# Nanobody mutations against an archaeal thioredoxin-like protein

Target sequence: MPLRIEVFAIGCAKCRLLEVATHAALEELGLNVEVDKLQDTGEAQRRGVMSQPALFINGRLMVQGRVPSIDEIKEMIERSRGLVTDYSVY

Starting nanobody sequence: EVQLVESGGGVVQPGRSLRLSCAASGFILLFYAVHWVRQAPGKGLEWIGNIEGERPPRYNPSLKSLVTISRDDSTNTLYLQMNSLRAEDTAIYYCARASGLARLLKYWGKGTLVTVSS

Backbone model:
Amino acid sequence: MPLRIEVFAIGCAKCRLLEVATHAALEELGLNVEVDKLQDTGEAQRRGVMSQPALFINGRLMVQGRVPSIDEIKEMIERSRGLVTDYSVY
Amino acid sequence: EVQLVESGGGVVQPGRSLRLSCAASGFILLFYAVHWVRQAPGKGLEWIGNIEGERPPRYNPSLKSLVTISRDDSTNTLYLQMNSLRAEDTAIYYCARASGLARLLKYWGKGTLVTVSS
């Protein structure tokens, strides 16, 4: 399944931080995946966003209104790639 | 180079408050889980709490009423506020940064000694 990463982050102080952390997480995982910027506020609202910034992985809203750590994002990505139902084991 | 430098330790009287600092360099505190841990004389390591990203701090339940962890992102500094200090709070206090998905505490400061004594 191809990995899709989307960020809803329009011109806020925390928005840049989420973008930086997301790119860093992808780099640390060795993944060459494009981060798509969602700029349509109406679409973001229809998809459940109530606070910026927001991160989507494979269409699922993973976090909004705060900046997660790089390791939090890596965990979100790995769960989305590996069938989330099974593991917290590393 | 990742570095953590604790400061603010010293001798304090019982019942007083003390704020410890951890100056971080080589990484941005906001992007990692960073912890306070202490070691009393002759004892093992005791986890105090952590902060990770913009999540609220988490605390050792036995210490939660006595300590507050905060972070100043403009100075890249982690703080530990300790209140109502007791003799048993005498310890070397460390800040440490987690690394990887398992959040192993890979990077440690040298520690700052707090002695609570009359």
């Amino acid at each position: 399944m191809p990995l899709r990463i989307e960020v809803f982050a329009i011109g806020c102080a925390k928005c840049r931080l989420l973008e930086v952390a997301t790119h860093a997480a992808l780099e640390e995982l060795g993944l060459n995946v494009e981060v798509d910027k969602l700029q349509d506020t109406g679409e973001a609202q229809r998809r459940g966003v109530m606070s910026q910034p927001a991160l989507f992985i494979n269409g699922r809203l993973m976090v909004q209104g705060r900046v997660p750590s790089i390791d939090e994002i890596k965990e979100m990505i790995e769960r989305s790639r590996g069938l989330v139902t099974d593991y917290s084991v590393y | 180079e990742v570095q953590l430098v604790e400061s603010g330790g010293g001798v304090v009287q019982p019942g007083r408050s003390l704020r410890l600092s951890c100056a971080a360099s080589g990484f941005i505190l906001l992007f990692y889980a960073v912890h306070w841990v202490r070691q009393a004389p002759g004892k093992g390591l005791e986890w105090i709490g952590n902060i990770e990203g913009e999540r609220p701090p988490r605390y050792n339940p036995s210490l939660k009423s006595l300590v507050t962890i905060s972070r100043d992102d403009s100075t890249n500094t982690l703080y530990l506020q300790m209140n109502s200090l007791r003799a048993e709070d005498t310890a070397i206090y460390y800040c440490a940064r987690a690394s990887g998905l398992a959040r192993l505490l890979k990077y440690w400061g040298k520690g700052t000694l707090v002695t609570v004594s009359s």

The target is a thioredoxin-like fold domain-containing protein from Archaea, possibly a single domain of it. The site includes a hydrophobic patch (Leu17, Val20, Ala21, Ile70), a loop from Arg66 to Ser69 with Lys14 nearby, and a largely acidic helix bearing Asp71, Glu72, Lys74 and Glu75.

All structures, and all judgements of stronger or weaker binding, are computed rather than measured. Each step makes one mutation in the running best, initially the starting nanobody. Numbering is sequential along each chain and follows no antibody scheme.

## Step 1: Leu30 to Gly

Problem: What's the verdict on Leu30 to Gly in CDR1?

Solution: Unfavourable, with much weaker predicted binding. The leucine only grazes the target's Leu17, Val67 and Ser69, yet without it no reliable pose emerges. Glycine may loosen CDR1 as well as removing hydrophobic surface.

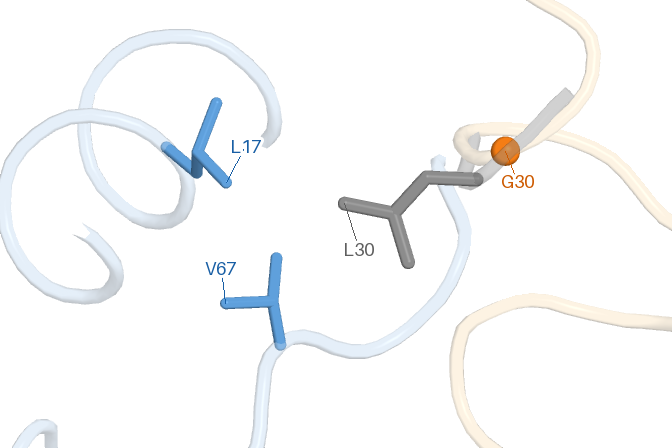
Leu30 to Gly, with the old side chain in gray, the new residue in orange and target Leu17 and Val67 in blue. Each close-up shows one of several predicted models, with close polar atoms joined by dashes; some don't hold up in repeat predictions, and the text doesn't count them.

## Step 2: Glu54 to Trp

Problem: Does Glu54 to Trp in CDR2 compromise recognition of the target?

Solution: Yes, predicted recognition suffers severely. The glutamate lies against target Lys14, Arg66 and Val67, forming a salt bridge with Lys14 and hydrogen bonds to the Val67 backbone through both its backbone and side chain. The variant cannot be placed with confidence, probably because bulky, neutral tryptophan cannot stand in for a carboxylate.

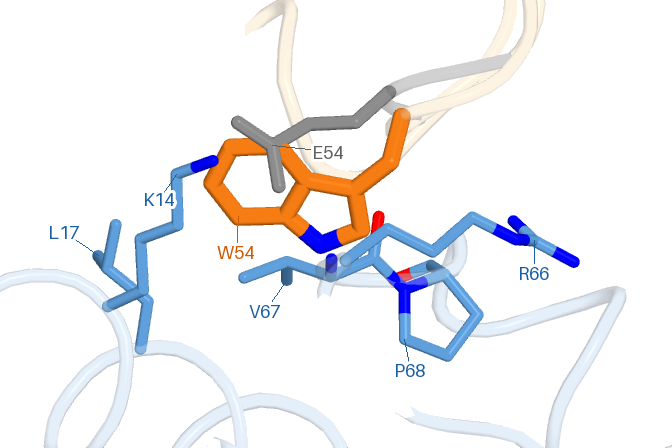
Glu54 to Trp, overlaid on the earlier pose, near target Lys14, Arg66 and Val67.

## Step 3: Gly100 to Arg

Problem: Relative to the running best, would Gly100 to Arg in CDR3 be expected to raise or lower binding?

Solution: Lower it greatly, most likely. The glycine backbone hydrogen-bonds to target Asp71, while the arginine variant has no convincing pose. A positive charge looks suited to this acidic helix, but so close an approach may leave no room for a long side chain.

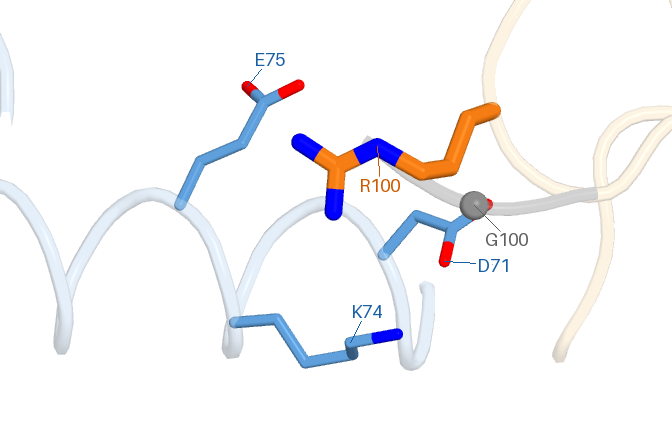
Gly100 to Arg beside target Asp71, Lys74 and Glu75.

## Step 4: Tyr32 to Lys

Problem: Is the interaction likely to be reinforced by Tyr32 to Lys in CDR1?

Solution: No, it is predicted to be badly undermined. The tyrosine rests on target Ile70, and with lysine the binding arrangement becomes uncertain. A flexible, charged chain is plausibly a poor substitute for a ring beside the hydrophobic patch.

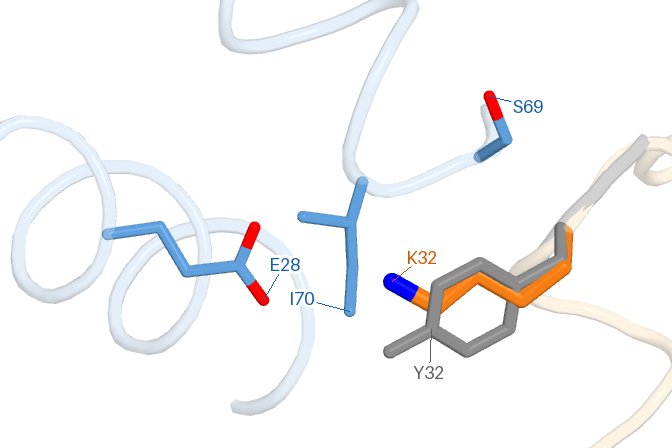
Tyr32 to Lys, overlaid on the earlier pose, near target Glu28, Ser69 and Ile70.

## Step 5: Glu52 to Asn

Problem: What's the verdict on Glu52 to Asn in CDR2?

Solution: Unfavourable: predicted binding falls sharply. The glutamate hydrogen-bonds to target Ser69 and fits against Ser69 and Glu72, despite sharing the latter's charge. Asparagine removes that repulsion but yields no dependable pose, suggesting that glutamate's reach and hydrogen bond matter more.

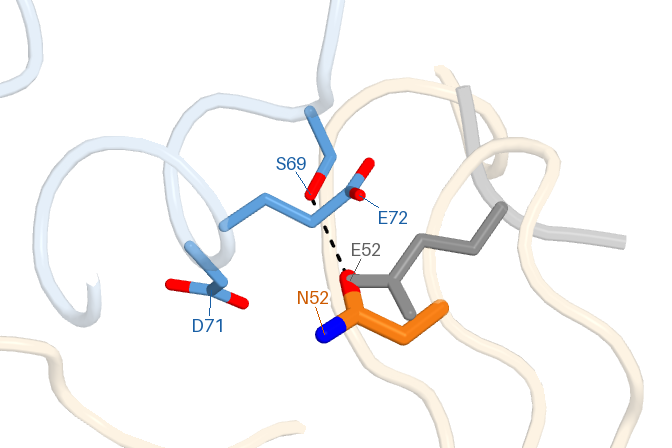
Glu52 to Asn beside target Ser69, Asp71 and Glu72.

## Step 6: Arg103 to Tyr

Problem: Does Arg103 to Tyr in CDR3 compromise recognition?

Solution: Yes, heavily, according to the prediction. The arginine lies along target Asp71 and forms a salt bridge with Glu75. With tyrosine the nanobody finds no clear placement, presumably because a neutral ring cannot complement these acids.

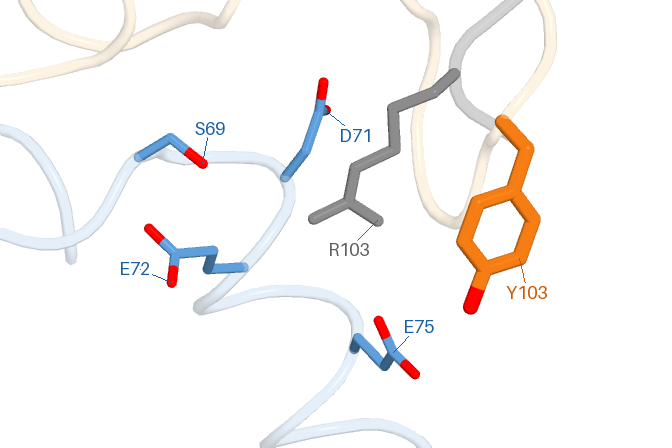
Arg103 to Tyr with target Ser69, Asp71, Glu72 and Glu75.

## Step 7: Gly100 to Lys

Problem: Would Gly100 to Lys be expected to raise or lower binding, relative to the running best?

Solution: Lower it, most likely by a wide margin. The pose in which glycine's backbone bonds to target Asp71 gives way to an uncertain one. Lysine fares like arginine, supporting the idea that this position needs glycine's small size or backbone freedom.

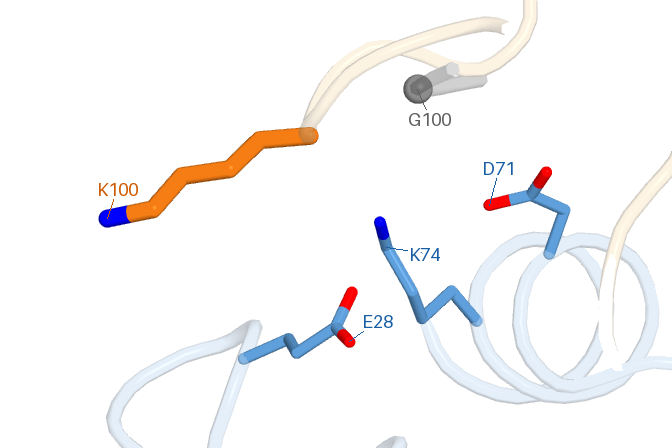
Gly100 to Lys near target Glu28, Asp71 and Lys74.

## Step 8: Arg55 to Glu

Problem: Is the interaction likely to be reinforced by Arg55 to Glu in CDR2?

Solution: No, it is predicted to stay about the same. Arginine forms a salt bridge with target Glu72 but sits against the positive Arg66. Glutamate reverses this, pairing with Arg66 while lying near Glu72. The trade appears even, and the starting design remains the running best.

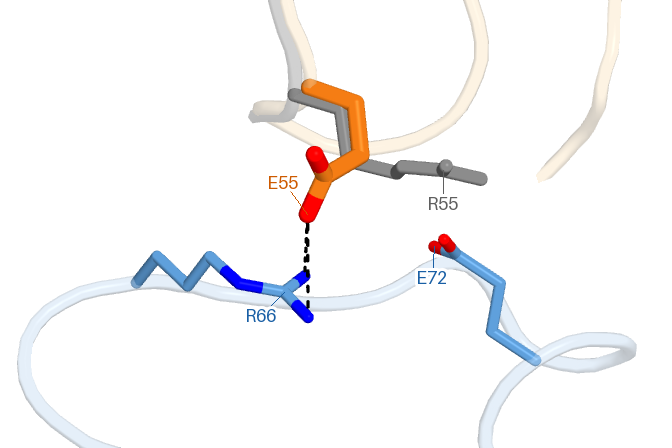
Arg55 to Glu with target Arg66 and Glu72.

## Step 9: Val34 to Met

Problem: What's the verdict on Val34 to Met in CDR1?

Solution: Favourable: predicted binding improves, and Met34 is carried forward. Neither residue makes lasting contact with the target, so contacts do not explain the gain. This position usually points into an antibody domain's core, where methionine might support the loop better.

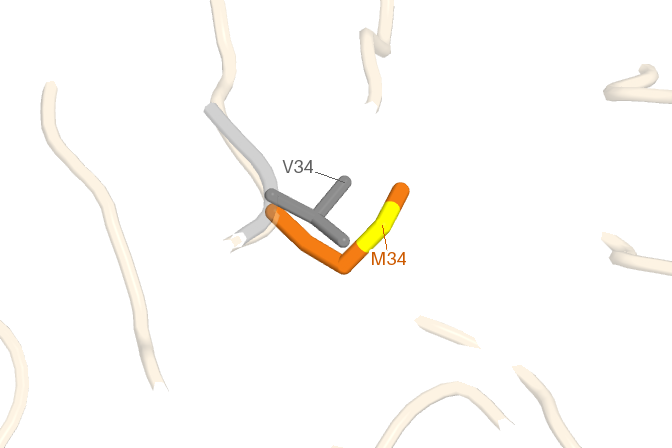
Val34 to Met, with no target residue close enough to draw.

## Step 10: Arg55 to Gly

Problem: Does Arg55 to Gly compromise recognition?

Solution: No, predicted recognition improves, and Gly55 joins Met34 in the running best. Glycine gives up the salt bridge with target Glu72 and only brushes Arg66. Arginine and glutamate each face a like charge here, so avoiding both repulsions may be worth more than either bridge. Glycine could also ease the loop's turn.

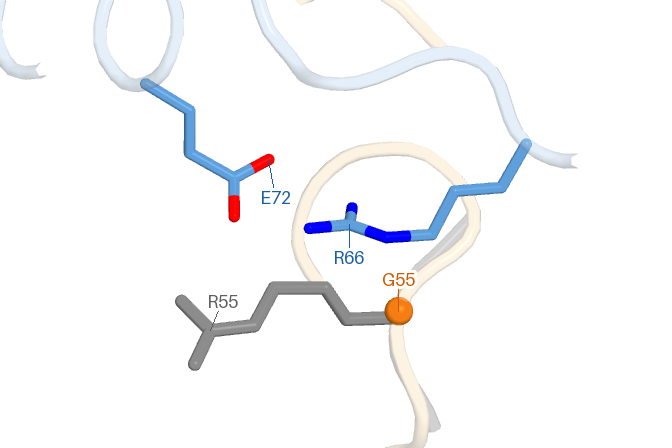
Arg55 to Gly with target Arg66 and Glu72.

## Step 11: Glu52 to Pro

Problem: Relative to the running best, would Glu52 to Pro be expected to raise or lower binding?

Solution: Lower it steeply, most likely. Proline cannot reproduce glutamate's hydrogen bond to target Ser69, and no trustworthy pose results. As with asparagine, losing the fit against Ser69 and Glu72 is a plausible cause, and proline may also distort CDR2.

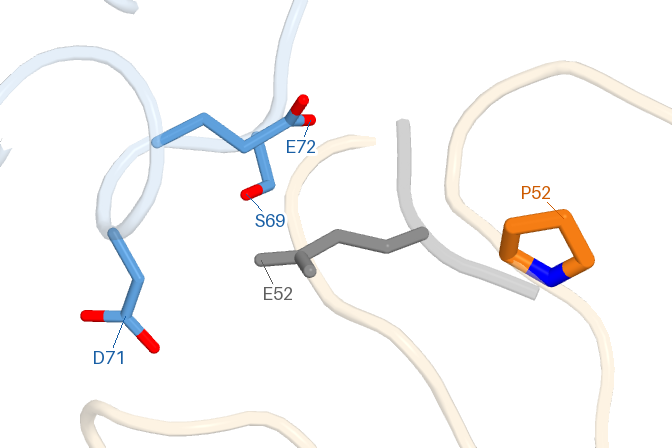
Glu52 to Pro beside target Ser69, Asp71 and Glu72.

## Step 12: Leu104 to Arg

Problem: Is the interaction likely to be reinforced by Leu104 to Arg in CDR3?

Solution: Yes, it is predicted to strengthen, and Arg104 enters the running best. Neither side chain touches the target consistently, although the nanobody's Leu30 now settles against target Leu17. Extra positive charge may suit the acidic helix from a distance, but no direct contact confirms this.

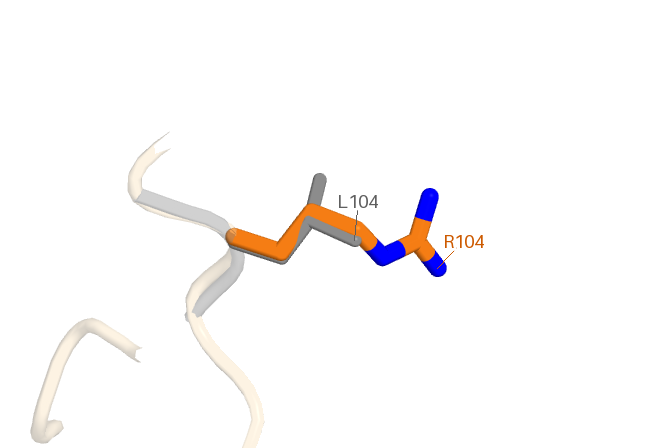
Leu104 to Arg, with no target residue near enough to show.

## Step 13: Glu52 to Lys

Problem: What's the verdict on Glu52 to Lys?

Solution: Unfavourable, with far weaker computed binding. Lysine could in principle pair with target Glu72, yet the modelled complex becomes unreliable. Together with asparagine and proline, this suggests that glutamate's fit at target Ser69 outweighs simple charge matching.

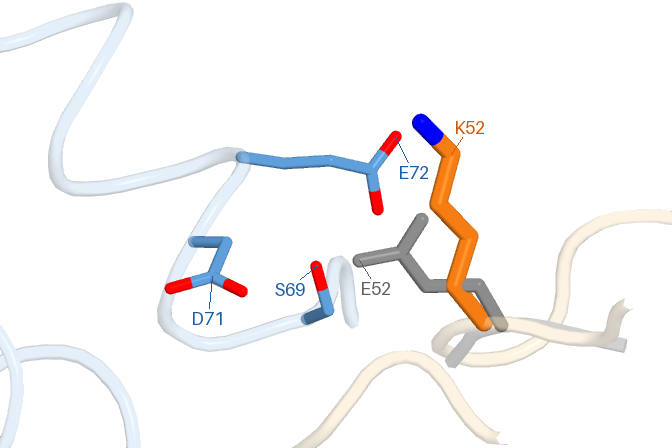
Glu52 to Lys beside target Ser69, Asp71 and Glu72.

## Step 14: Tyr32 to Ser

Problem: Does Tyr32 to Ser compromise recognition?

Solution: Yes, modelled recognition is far poorer. In the running best, tyrosine only skims target Glu28, Ser69 and Ile70. Serine keeps a faint touch on Ser69, and the nanobody's Phe31 gains contact with target Val67. These small shifts hardly explain the loss. Given the lysine result, the ring may help shape the binding loops.

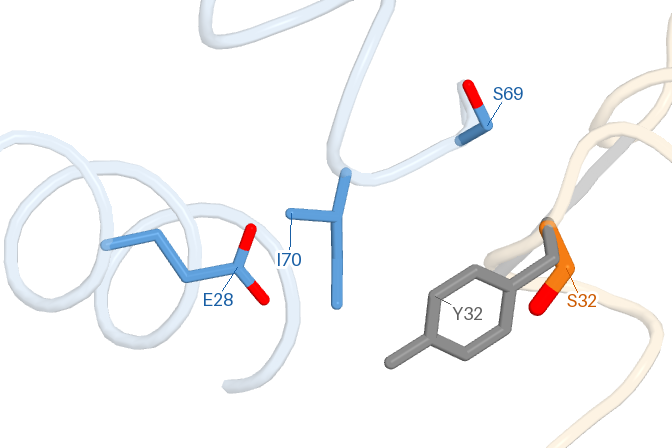
Tyr32 to Ser near target Glu28, Ser69 and Ile70.

## Step 15: Arg103 to Gly

Problem: Would Arg103 to Gly be expected to raise or lower binding, relative to the running best?

Solution: Lower it drastically, most likely. The contact with target Asp71 and the salt bridge with Glu75 vanish. The nanobody's Gly100 also loses its hydrogen bond to Asp71, and its Leu101 no longer rests on target Lys74 and Glu75. Arginine seems to anchor this whole stretch of CDR3.

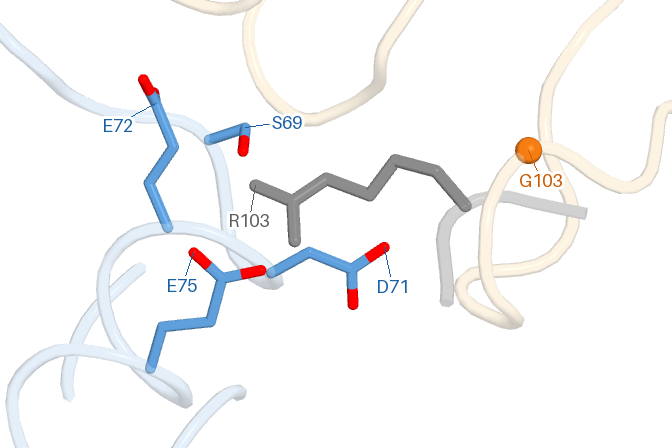
Arg103 to Gly with target Ser69, Asp71, Glu72 and Glu75.

## Step 16: Gly53 to Phe

Problem: Is the interaction likely to be reinforced by Gly53 to Phe in CDR2?

Solution: No, it is expected to be greatly weakened. Glycine lightly touches target Val67, Pro68, Ser69 and Glu72, whereas phenylalanine leaves the pose unresolved. A large ring probably crowds the target loop and disturbs the nanobody's flanking Glu52 and Glu54.

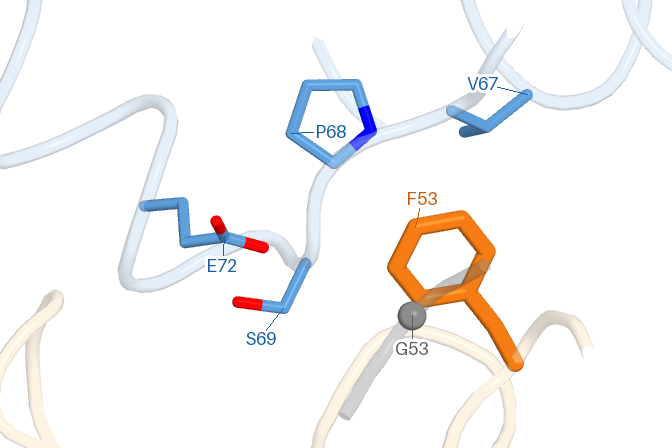
Gly53 to Phe beside target Val67, Pro68, Ser69 and Glu72.

## Step 17: Ala98 to Met

Problem: What's the verdict on Ala98 to Met in CDR3?

Solution: Unfavourable, with a large predicted loss of binding. Alanine has no persistent target contact, and methionine just reaches target Asp71. Meanwhile the nanobody's Gly100 loses its hydrogen bond to Asp71, its Arg103 stops packing there, and its Leu101 leaves target Glu75. The added bulk appears to displace CDR3.

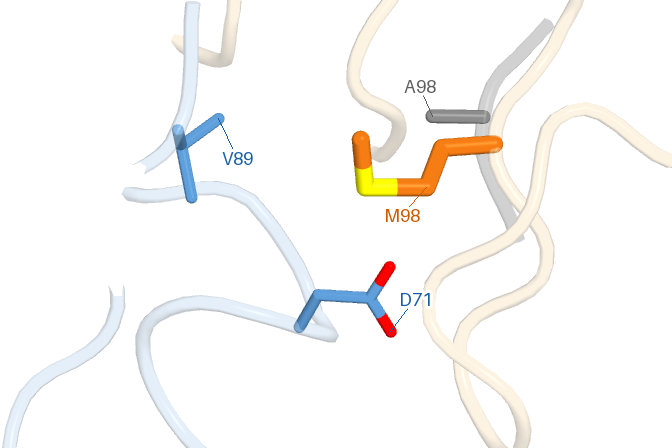
Ala98 to Met with target Asp71 and Val89.

## Step 18: Leu101 to Tyr

Problem: Does Leu101 to Tyr in CDR3 compromise recognition?

Solution: Yes, predicted recognition declines, though less severely than in the previous step. Leucine nestles against target Lys74 and Glu75, while tyrosine merely grazes Glu28, Asp71 and Lys74. The nanobody's Gly100 also loses its bond to Asp71. Leucine may fit the aliphatic stems of these charged residues better than a rigid ring does.

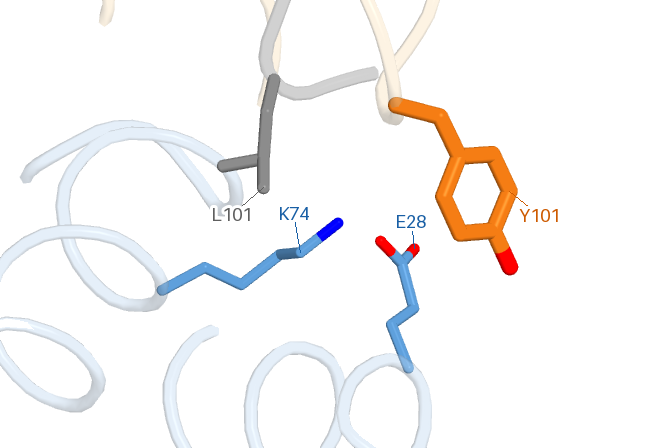
Leu101 to Tyr near target Glu28 and Lys74, with the old binder overlaid on the new pose.

## Step 19: Arg103 to Lys

Problem: Relative to the running best, would Arg103 to Lys be expected to raise or lower binding?

Solution: Lower it, most likely by a lot. Lysine keeps the salt bridge with target Glu75 but loses the packing against Asp71. Charge alone seems insufficient: lysine, glycine and tyrosine all lack arginine's broad guanidinium group.

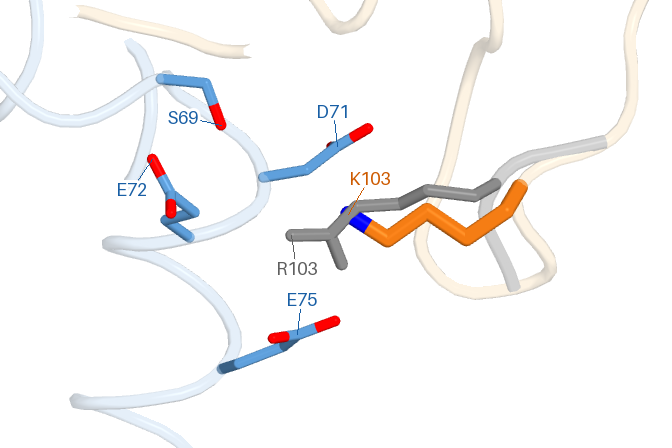
Arg103 to Lys with target Ser69, Asp71, Glu72 and Glu75.

## The overall best

The best design combines Val34 to Met, Arg55 to Gly and Leu104 to Arg. It ranks far above the start in predicted binding, and its interface is modelled with confidence.

Its sequence: EVQLVESGGGVVQPGRSLRLSCAASGFILLFYAMHWVRQAPGKGLEWIGNIEGEGPPRYNPSLKSLVTISRDDSTNTLYLQMNSLRAEDTAIYYCARASGLARRLKYWGKGTLVTVSS

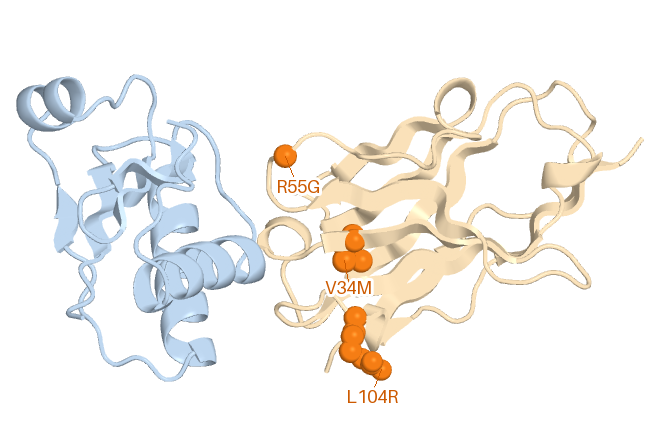
The final complex, with the target pale blue, the nanobody pale orange and the side chains that differ from the start as orange spheres.

## What this target wants from a binder

On the hydrophobic patch, the predictions favour nonpolar side chains from CDR1. The nanobody's Leu30 covers target Leu17 and Val67. Its Phe31, never varied here, lies on target Leu17, Val20, Ala21 and Ile70 and shares a backbone hydrogen bond with Ile70. In the same loop, Tyr32 is preferred to lysine or serine.

Along the target loop, they favour the nanobody's Glu52 and Glu54 with a compact Gly53 between them. The first glutamate bonds to target Ser69, and the second to Lys14 and the Val67 backbone. Nanobody position 55, which faces opposing charges, does better as glycine than as arginine or glutamate.

Against the acidic helix, they favour CDR3's Gly100 for its backbone bond to target Asp71, aliphatic Leu101 for packing, and Arg103 for both shape and charge. Away from direct contact, the nanobody's Met34 and Arg104 are preferred for reasons that remain uncertain.

The predictions argue against adding bulk at nanobody positions 53, 98 and 100, replacing the residues at 52, 54 and 103, and introducing a positive charge at a close contact merely because an acid lies nearby.